# Mutations in a minibinder against a Streptomyces ArsR/SmtB family transcription factor

The target was an ArsR/SmtB family transcription factor from Streptomyces.

Target sequence: MRPEAAIPDDDLQVFLKALASTTRQKLYSHFADGEELTVGEVAERAGLGPSTTSEHLAVLRRGGLLQSTRTGKLVRYRADQEGIAELLDQLHSYLLSPSEPLSPSEPQDTRASQS

Starting minibinder sequence: SSEERRERAERKLESFTKLFRRWRKIGDPEVTEELKKLFVFALLLLRILAGGSDKEFQKAEARALKEIEESR

Predicted structure:
């Protein structure tokens, strides 16, 4: 019997959902170099319409993967490095401790740090 | 510094790679495929922590990705 994995907390669930889309993963990769980009700049790079791009950016921001800064009417997005580091630590801890559930299926290694 | 960011990201990469190998040992193919997707996500995030364009990290990332994709 597999142990019933506990549901990841809300922050981790939102994070995982934000990256479930191949389109969002590709779009997010444009922030890998630490750039701050507007919706229009991301849309141009991704080959998407501005409305669709804005929706994807909002999902990524809610997932803790982007942060935004507003100057006047202009909104700029960039990778949220502290949020990412925290989410990676949460993910690592979750996977190291398989009694905590993750989404549809996960491996059954429940030994402490080594095994 | 950019070097410290790269080194931190590399340590996390090593930890995640060890974790991937440990989970892969369990041998359930369906679990392994889900795990690959998760580690590819982790690699993207680690690249961002390293500074995105750090060439040394990109080499380490490429090696880890190759190992993940070649696993069974």

All structures and effects described here were computed, not measured, and real binding may differ.

## Design 1: F16M, I26L, V31L

Introducing F16M, I26L and V31L into the starting binder, the first template, gave a predicted loss in binding. Of these positions, only binder F16 had held steady contacts, lying against target L88, L91 and H92. The mutant could not be placed reliably, perhaps because flexible methionine covered this patch less well than an aromatic ring. The template was kept.

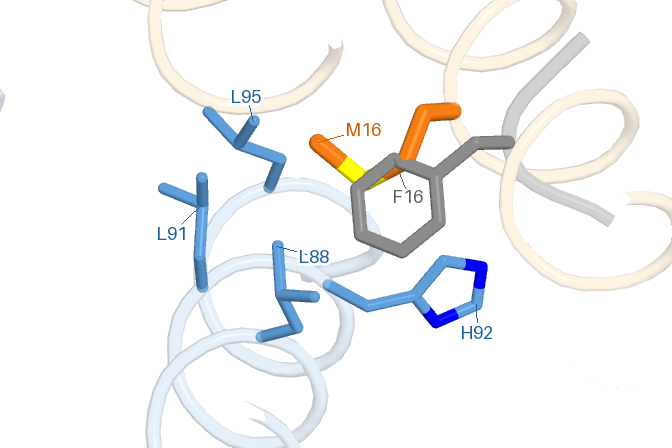
Binder F16M beside target L88, L91, H92 and L95, with the old side chain gray, the new one orange and target residues blue. Each close-up shows one of several predicted models, with close polar atoms joined by dashes; some don't hold up in repeat predictions, and the text doesn't count them.

## Design 2: L38F, L46F, L49K

L38F, L46F and L49K were predicted to weaken binding greatly and were discarded. Binder L38 had contacted target L91 and L95, binder L46 target L88, and binder L49 target Q81, I84, A85 and L88. No dependable complex emerged. Larger rings and a new charge may have suited this mostly nonpolar surface poorly.

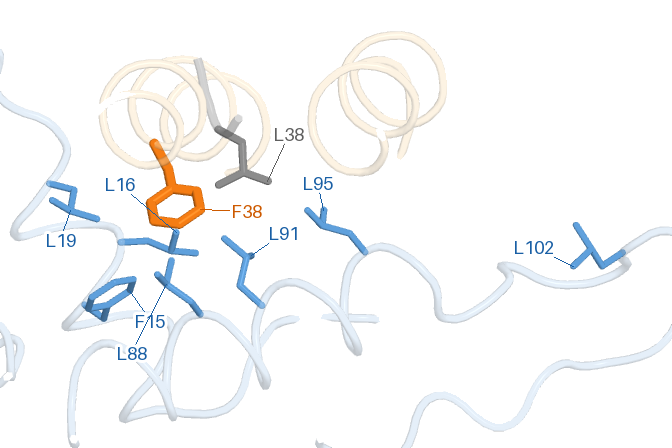
Binder L38F with target F15, L16, L19, L88, L91 and L95.

## Design 3: A42H, S53I

A42H with S53I produced a large predicted loss, leaving the template unchanged. Binder A42 had only grazed target L88, as binder S53 had target D33. The new binding mode was uncertain, but a polar ring near leucine and a hydrophobic group near aspartate were both plausible mismatches.

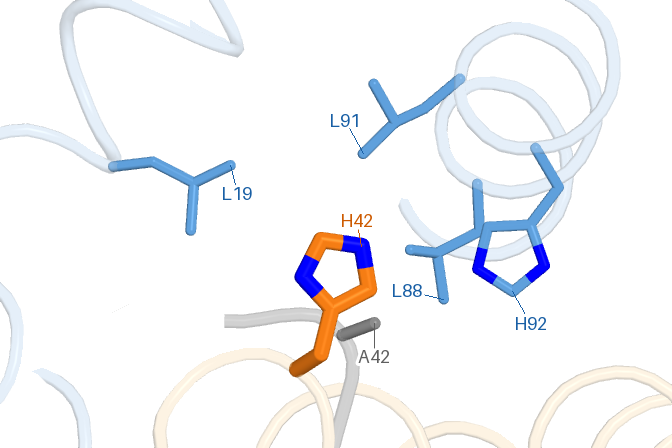
Binder A42H with target L19, L88, L91 and H92.

## Design 4: L19W, L38I

The pair L19W and L38I was predicted to impair binding and was not kept. Binder L19 had rested on target H92, L95 and L96, and binder L38 on target L91 and L95. Both positions stayed hydrophobic, so altered size or shape may explain why the design found no clear position on the target.

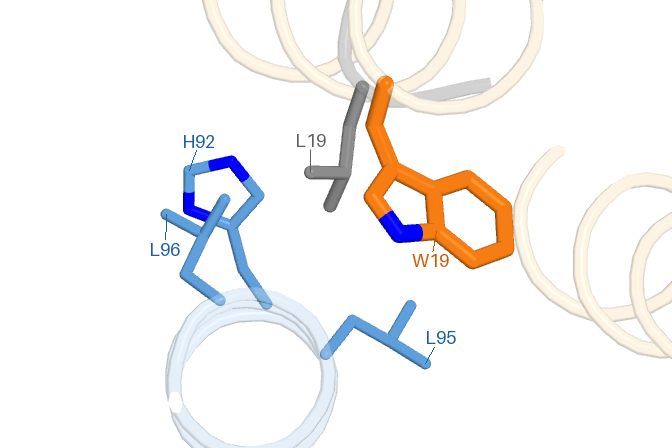
Binder L19W with target H92, L95 and L96.

## Design 5: I26K, K37R

I26K and K37R were predicted to improve binding, and this design became the template. Neither binder position contacted the target consistently before or after mutation. One change replaced a hydrophobic side chain with a positive one and the other conserved a charge, but their contacts did not explain the gain.

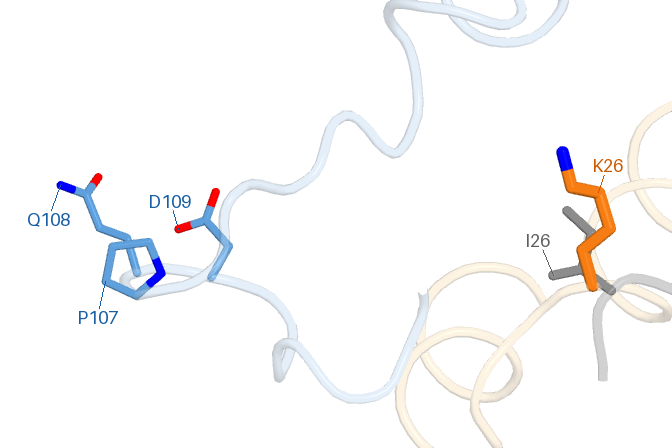
Binder I26K with target P107, Q108 and D109.

## Design 6: R5Q, L45Q

Combining R5Q and L45Q caused a large predicted loss, and both were dropped. Binder R5 had merely brushed target Q81, whereas binder L45 had sat among target F15, Y28, L65, I84 and L88. The mutant complex was poorly defined. Burying a polar amide in that hydrophobic pocket seemed the likelier cause, although it was not tested alone.

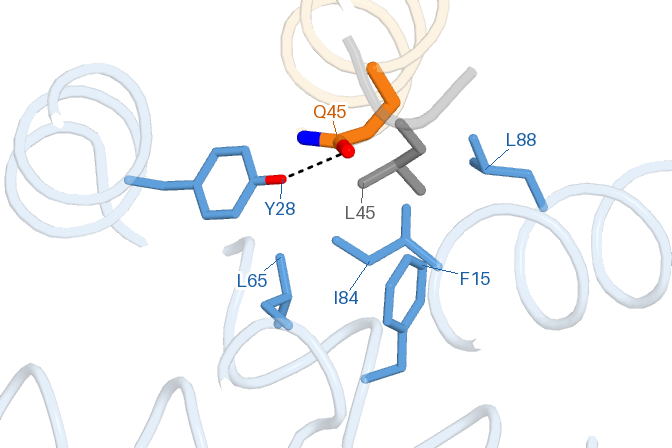
Binder L45Q with target F15, Y28, L65, I84 and L88.

## Design 7: E30A, L45I, L49Y

Together, E30A, L45I and L49Y were predicted to impair binding severely, so the template stood. Binder E30 had no stable partner, but binder L45 had occupied the hydrophobic pocket, and binder L49 had covered target Q81, I84, A85 and L88. New contacts could not be assigned. Branching near the backbone at 45 or a bulky phenol at 49 may have disturbed the fit.

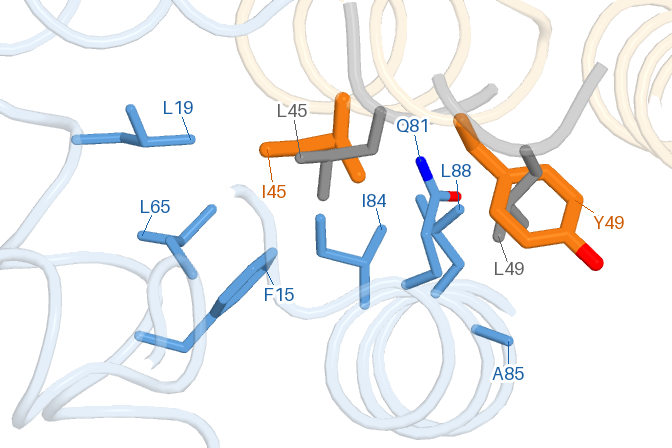
Binder L45I and L49Y with target F15, L19, L65, Q81, I84, A85 and L88.

## Design 8: L46R, I48L

L46R plus I48L led to a large predicted loss and was set aside. Binder L46 had touched target L88. Binder I48 had lain against target Y28, A32, A79, Q81 and I84, with a backbone hydrogen bond to Q81. No trustworthy arrangement was obtained, possibly because of a charge beside target L88 or the changed branching at binder position 48.

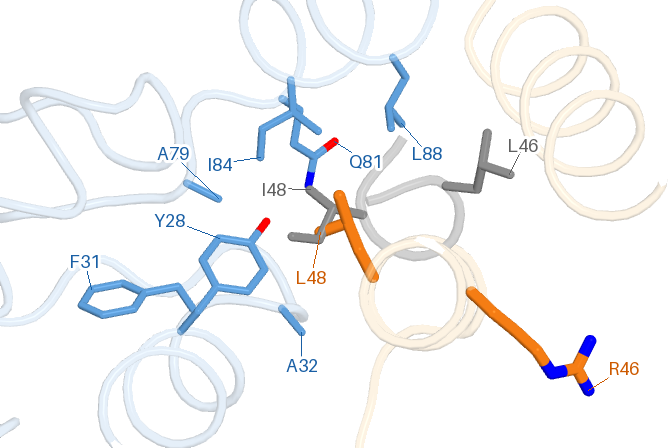
Binder I48L and L46R with target Y28, A32, A79, Q81, I84 and L88.

## Design 9: L44A, L46I, L49I

The mutations L44A, L46I and L49I were predicted to weaken binding sharply and were rejected. Binder L44 had contacted target Y28, while binder L46 and L49 had both met the target helix carrying L88. The mutant's placement was unresolved. Alanine removes packing surface and isoleucine favors helices less than leucine, so retaining nonpolar character was apparently insufficient.

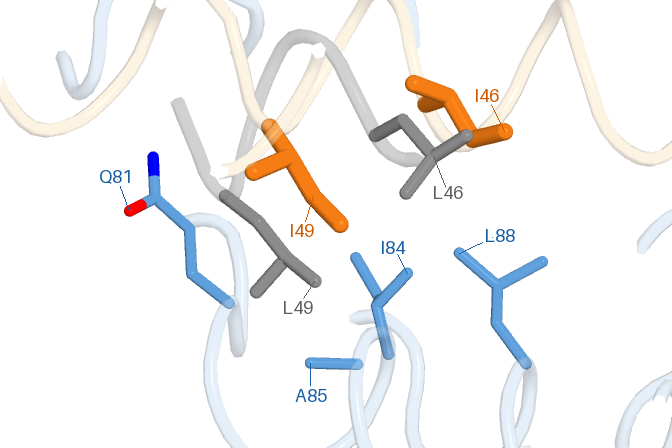
Binder L49I and L46I with target Q81, I84, A85 and L88.

## Design 10: D28Q, F41Q

With D28Q and F41Q, the predicted loss was large and the template was retained. Binder D28, in a loop, had made no persistent contact, while binder F41 had leaned on target L19 and Q25. There was no reliable mutant complex to inspect, but glutamine may have been too polar a partner for the target leucine.

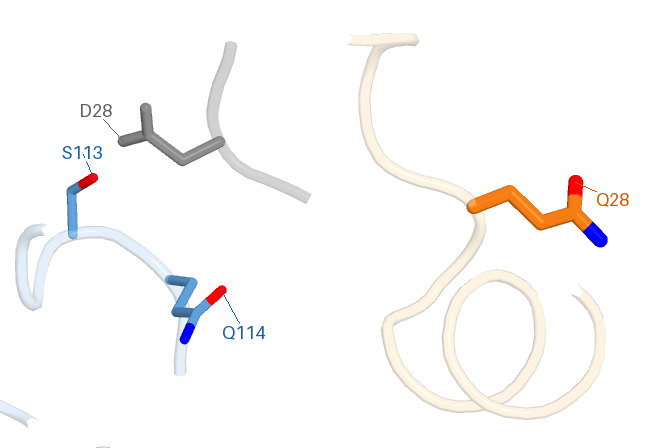
Binder D28Q, with the variant laid onto the earlier design's pose, and target S113 and Q114.

## Design 11: L19I, I48V

L19I and I48V brought a predicted gain and were carried into the template. Binder I19 kept the contacts with target H92, L95 and L96. The smaller binder V48 still met target Y28, A32 and I84, but gave up A79 and Q81, including the hydrogen bond.

Elsewhere, binder L49 lost target Q81, binder L44 reached target Q25, and the backbone of binder G52 formed hydrogen bonds to target D33 and the backbone of A32. Trimming position 48 may have let the nearby loop settle closer, although the two mutations were not separated.

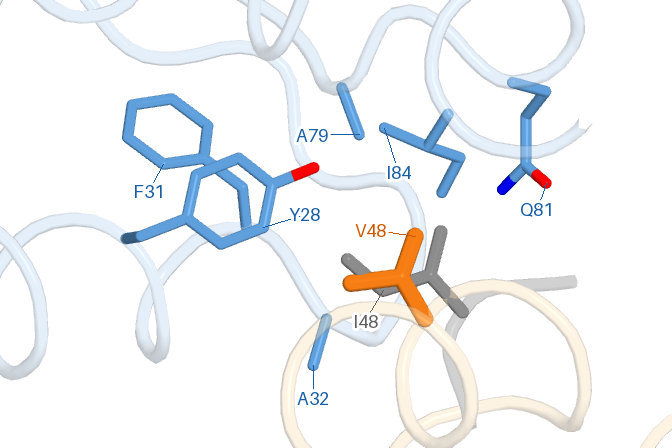
Binder I48V with target Y28, F31, A32, A79, Q81 and I84.

## Design 12: A9Q, G27V, L49V

A9Q, G27V and L49V were predicted to impair binding strongly and were not adopted. Binder positions 9 and 27 remained without steady contacts. Binder L49 had touched target I84 and L88, whereas V49 touched I84 and A85, suggesting that valine was too short to reach L88.

The binder also shifted. Its S15, W23 and F41 gained packing against target H92, L95 and Q25, respectively, while its I19, F41 and L44 lost target H92, L16 and Q25.

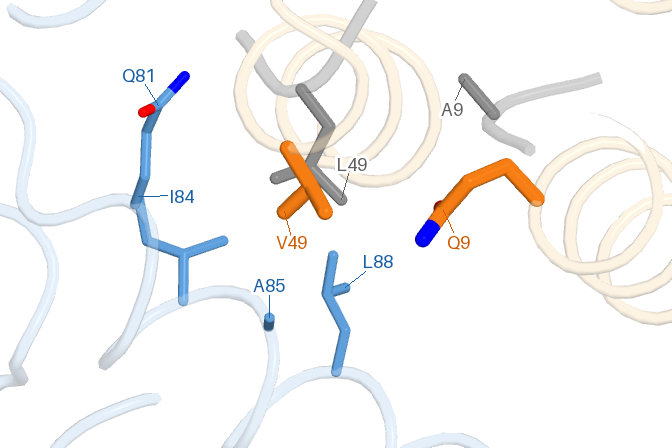
Binder L49V and A9Q with target Q81, I84, A85 and L88.

## Design 13: A9Q, L49V

A9Q and L49V, with G27 left intact, also gave a large predicted loss and were discarded. G27V was therefore not required for the decline. No credible complex formed in the model. Because binder L49 had contacted target I84 and L88 and binder A9 had no regular partner, L49V was the more probable cause.

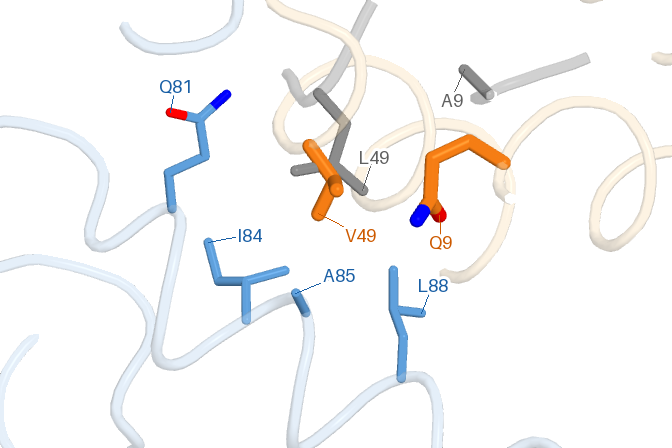
Binder L49V and A9Q in the double mutant, with target Q81, I84, A85 and L88.

## Design 14: I19V, F41Y, A42L

The combination of I19V, F41Y and A42L was predicted to weaken binding greatly, and the template stayed. Binder I19 had contacted target H92, L95 and L96, binder F41 had met target L16 and L19, and binder A42 had skimmed target L88 and L91. With the new geometry uncertain, reduced reach at 19, a hydroxyl at 41 and branched bulk at 42 all remained possible causes.

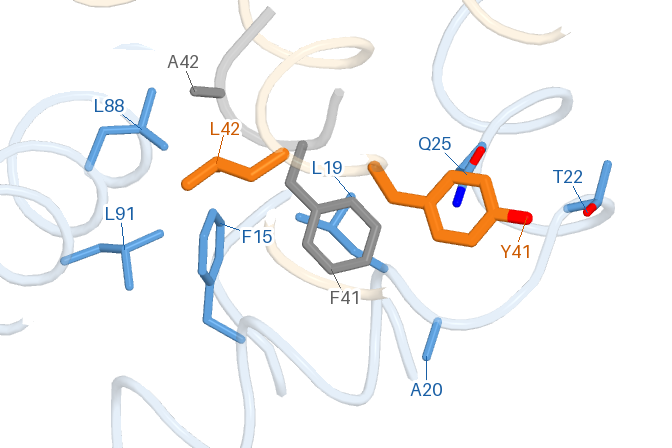
Binder F41Y and A42L with target F15, L19, A20, Q25, L88 and L91.

## Design 15: L46F, S53D

L46F and S53D resulted in a large predicted loss and were dropped. Binder F46 still contacted target L88. Binder S53 had hydrogen-bonded to target D33 through both backbone and side chain, but D53 made no lasting contact, consistent with repulsion between aspartates.

Binder S15 also lost its hydrogen bond to target H92, and binder F16 and F41 lost target L95 and L16, respectively. New contacts from binder F41 to target Q25 and binder V48 to target Q81 evidently did not compensate.

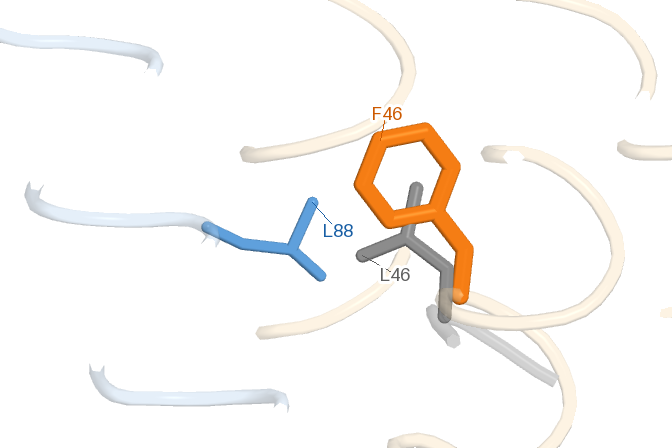
Binder L46F beside target L88, with the old binder laid onto the new pose.

## Design 16: R22H, L45F, R47Y

R22H, L45F and R47Y were predicted to impair binding severely, and none was kept. Binder R22 had lightly touched target L96, binder R47 had rested on target A32, and binder L45 had sat among target F15, Y28, L65, I84 and L88. The design could not be positioned with confidence. A rigid phenyl ring may have overfilled that pocket.

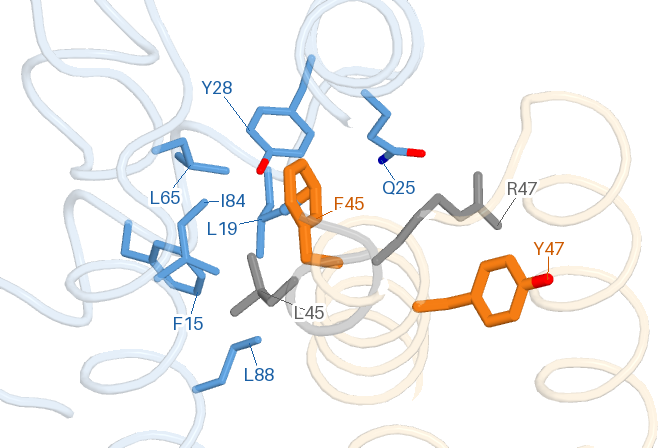
Binder L45F and R47Y with target F15, L19, Q25, Y28, L65, I84 and L88.

## Design 17: W23A, G52P

For W23A with G52P, the predicted loss was large, so the template was unchanged. Alanine removed the marginal contact of binder W23 with target L95. Binder P52 lay against target D33 but lacked glycine's backbone hydrogen bonds to target A32 and D33, and binder S53 lost its bonds to D33 too. Proline has no amide hydrogen and restricts the backbone, which probably disrupted this loop's bonding.

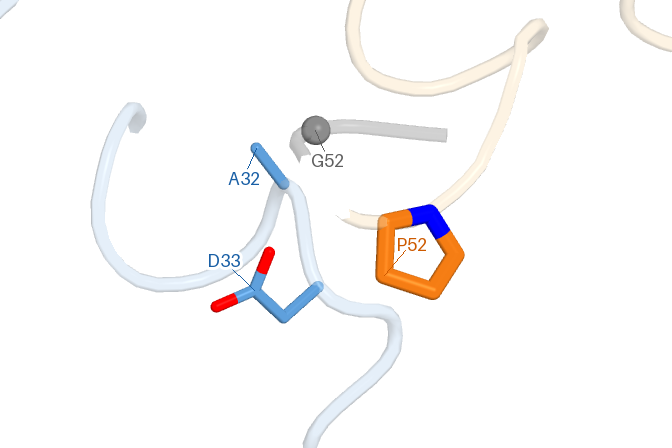
Binder G52P with target A32 and D33.

## Design 18: F41L, A42M, L45P

F41L, A42M and L45P were predicted to strengthen binding, and all were adopted. Binder A42 had scarcely reached target L88 and L91, whereas M42 packed against both and against target F15. Binder P45 kept target L65 and gained L19, but relinquished F15, Y28, I84 and L88. Binder L41 only grazed target L19, A20 and Q25, where F41 had rested on target L16 and L19.

Binder K12 gained packing with target A85 and L88, and binder L44 with target Y28. Binder S15 lost its hydrogen bond to target H92, and binder L49 its contact with target L88. Proline usually destabilizes a helix, but smaller residues at 41 and 45 may have made room for flexible methionine to take over part of the pocket. No single mutation could be credited.

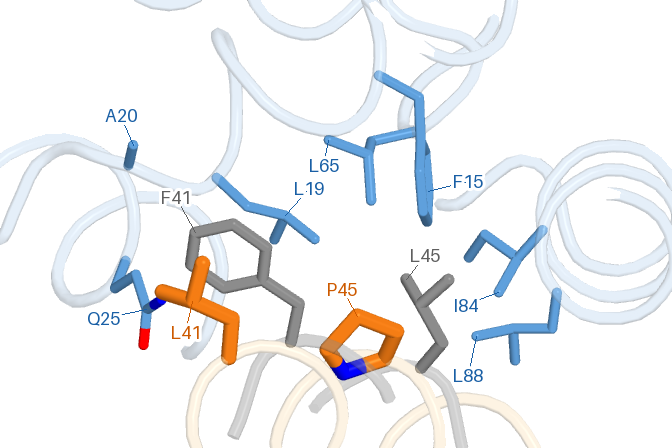
Binder L45P and F41L with target F15, L19, A20, Q25, L65, I84 and L88.

## Final design: L19I, I26K, K37R, F41L, A42M, L45P, I48V

Design 18 was the best overall, with a large predicted gain over the starting binder and a confidently modelled interface.

Final sequence: SSEERRERAERKLESFTKIFRRWRKKGDPEVTEELKRLFVLMLLPLRVLAGGSDKEFQKAEARALKEIEESR

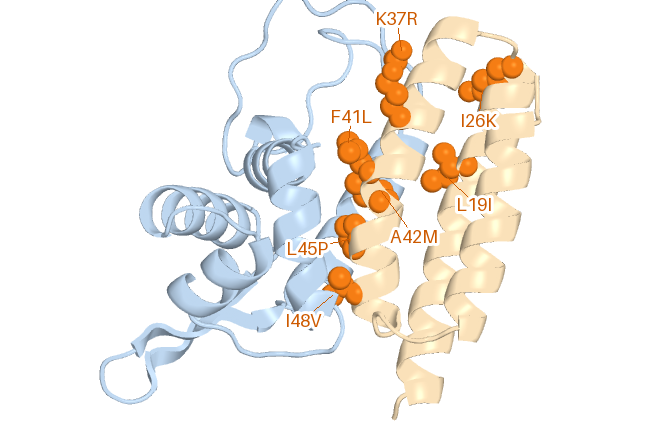
The final complex, with the target pale blue, the binder pale orange and side chains that differ from the start as orange spheres.

## What the predictions favored

The predictions favored a closely fitted hydrophobic face spanning two binder helices. On the first, aromatic F16 and aliphatic I19 covered target L88, L91, H92, L95 and L96. On the second, M42, L44, P45, L46, V48 and L49 covered the surface around target F15, L19, Y28, A32, L65, I84 and L88. Leucine was preferred at binder positions 46 and 49, where every replacement accompanied a large predicted loss, and compact valine suited 48. Methionine at 42 and proline at 45 were favored only as a set with L41.

Polar contacts bordered this face. Binder R8 and K12 formed salt bridges with target E82 and D89, respectively, and binder W23 hydrogen-bonded to the backbone of target L95. In the binder loop, glycine at 52 and serine at 53 supplied hydrogen bonds to the target's A32–D33 segment.

Since mutations always came in groups, advice on individual positions remains an inference. The predictions argued against polar or charged residues within the hydrophobic face, new aromatic rings at binder positions 19, 38, 45, 46 and 49, proline at 52, and an acidic or hydrophobic residue at 53.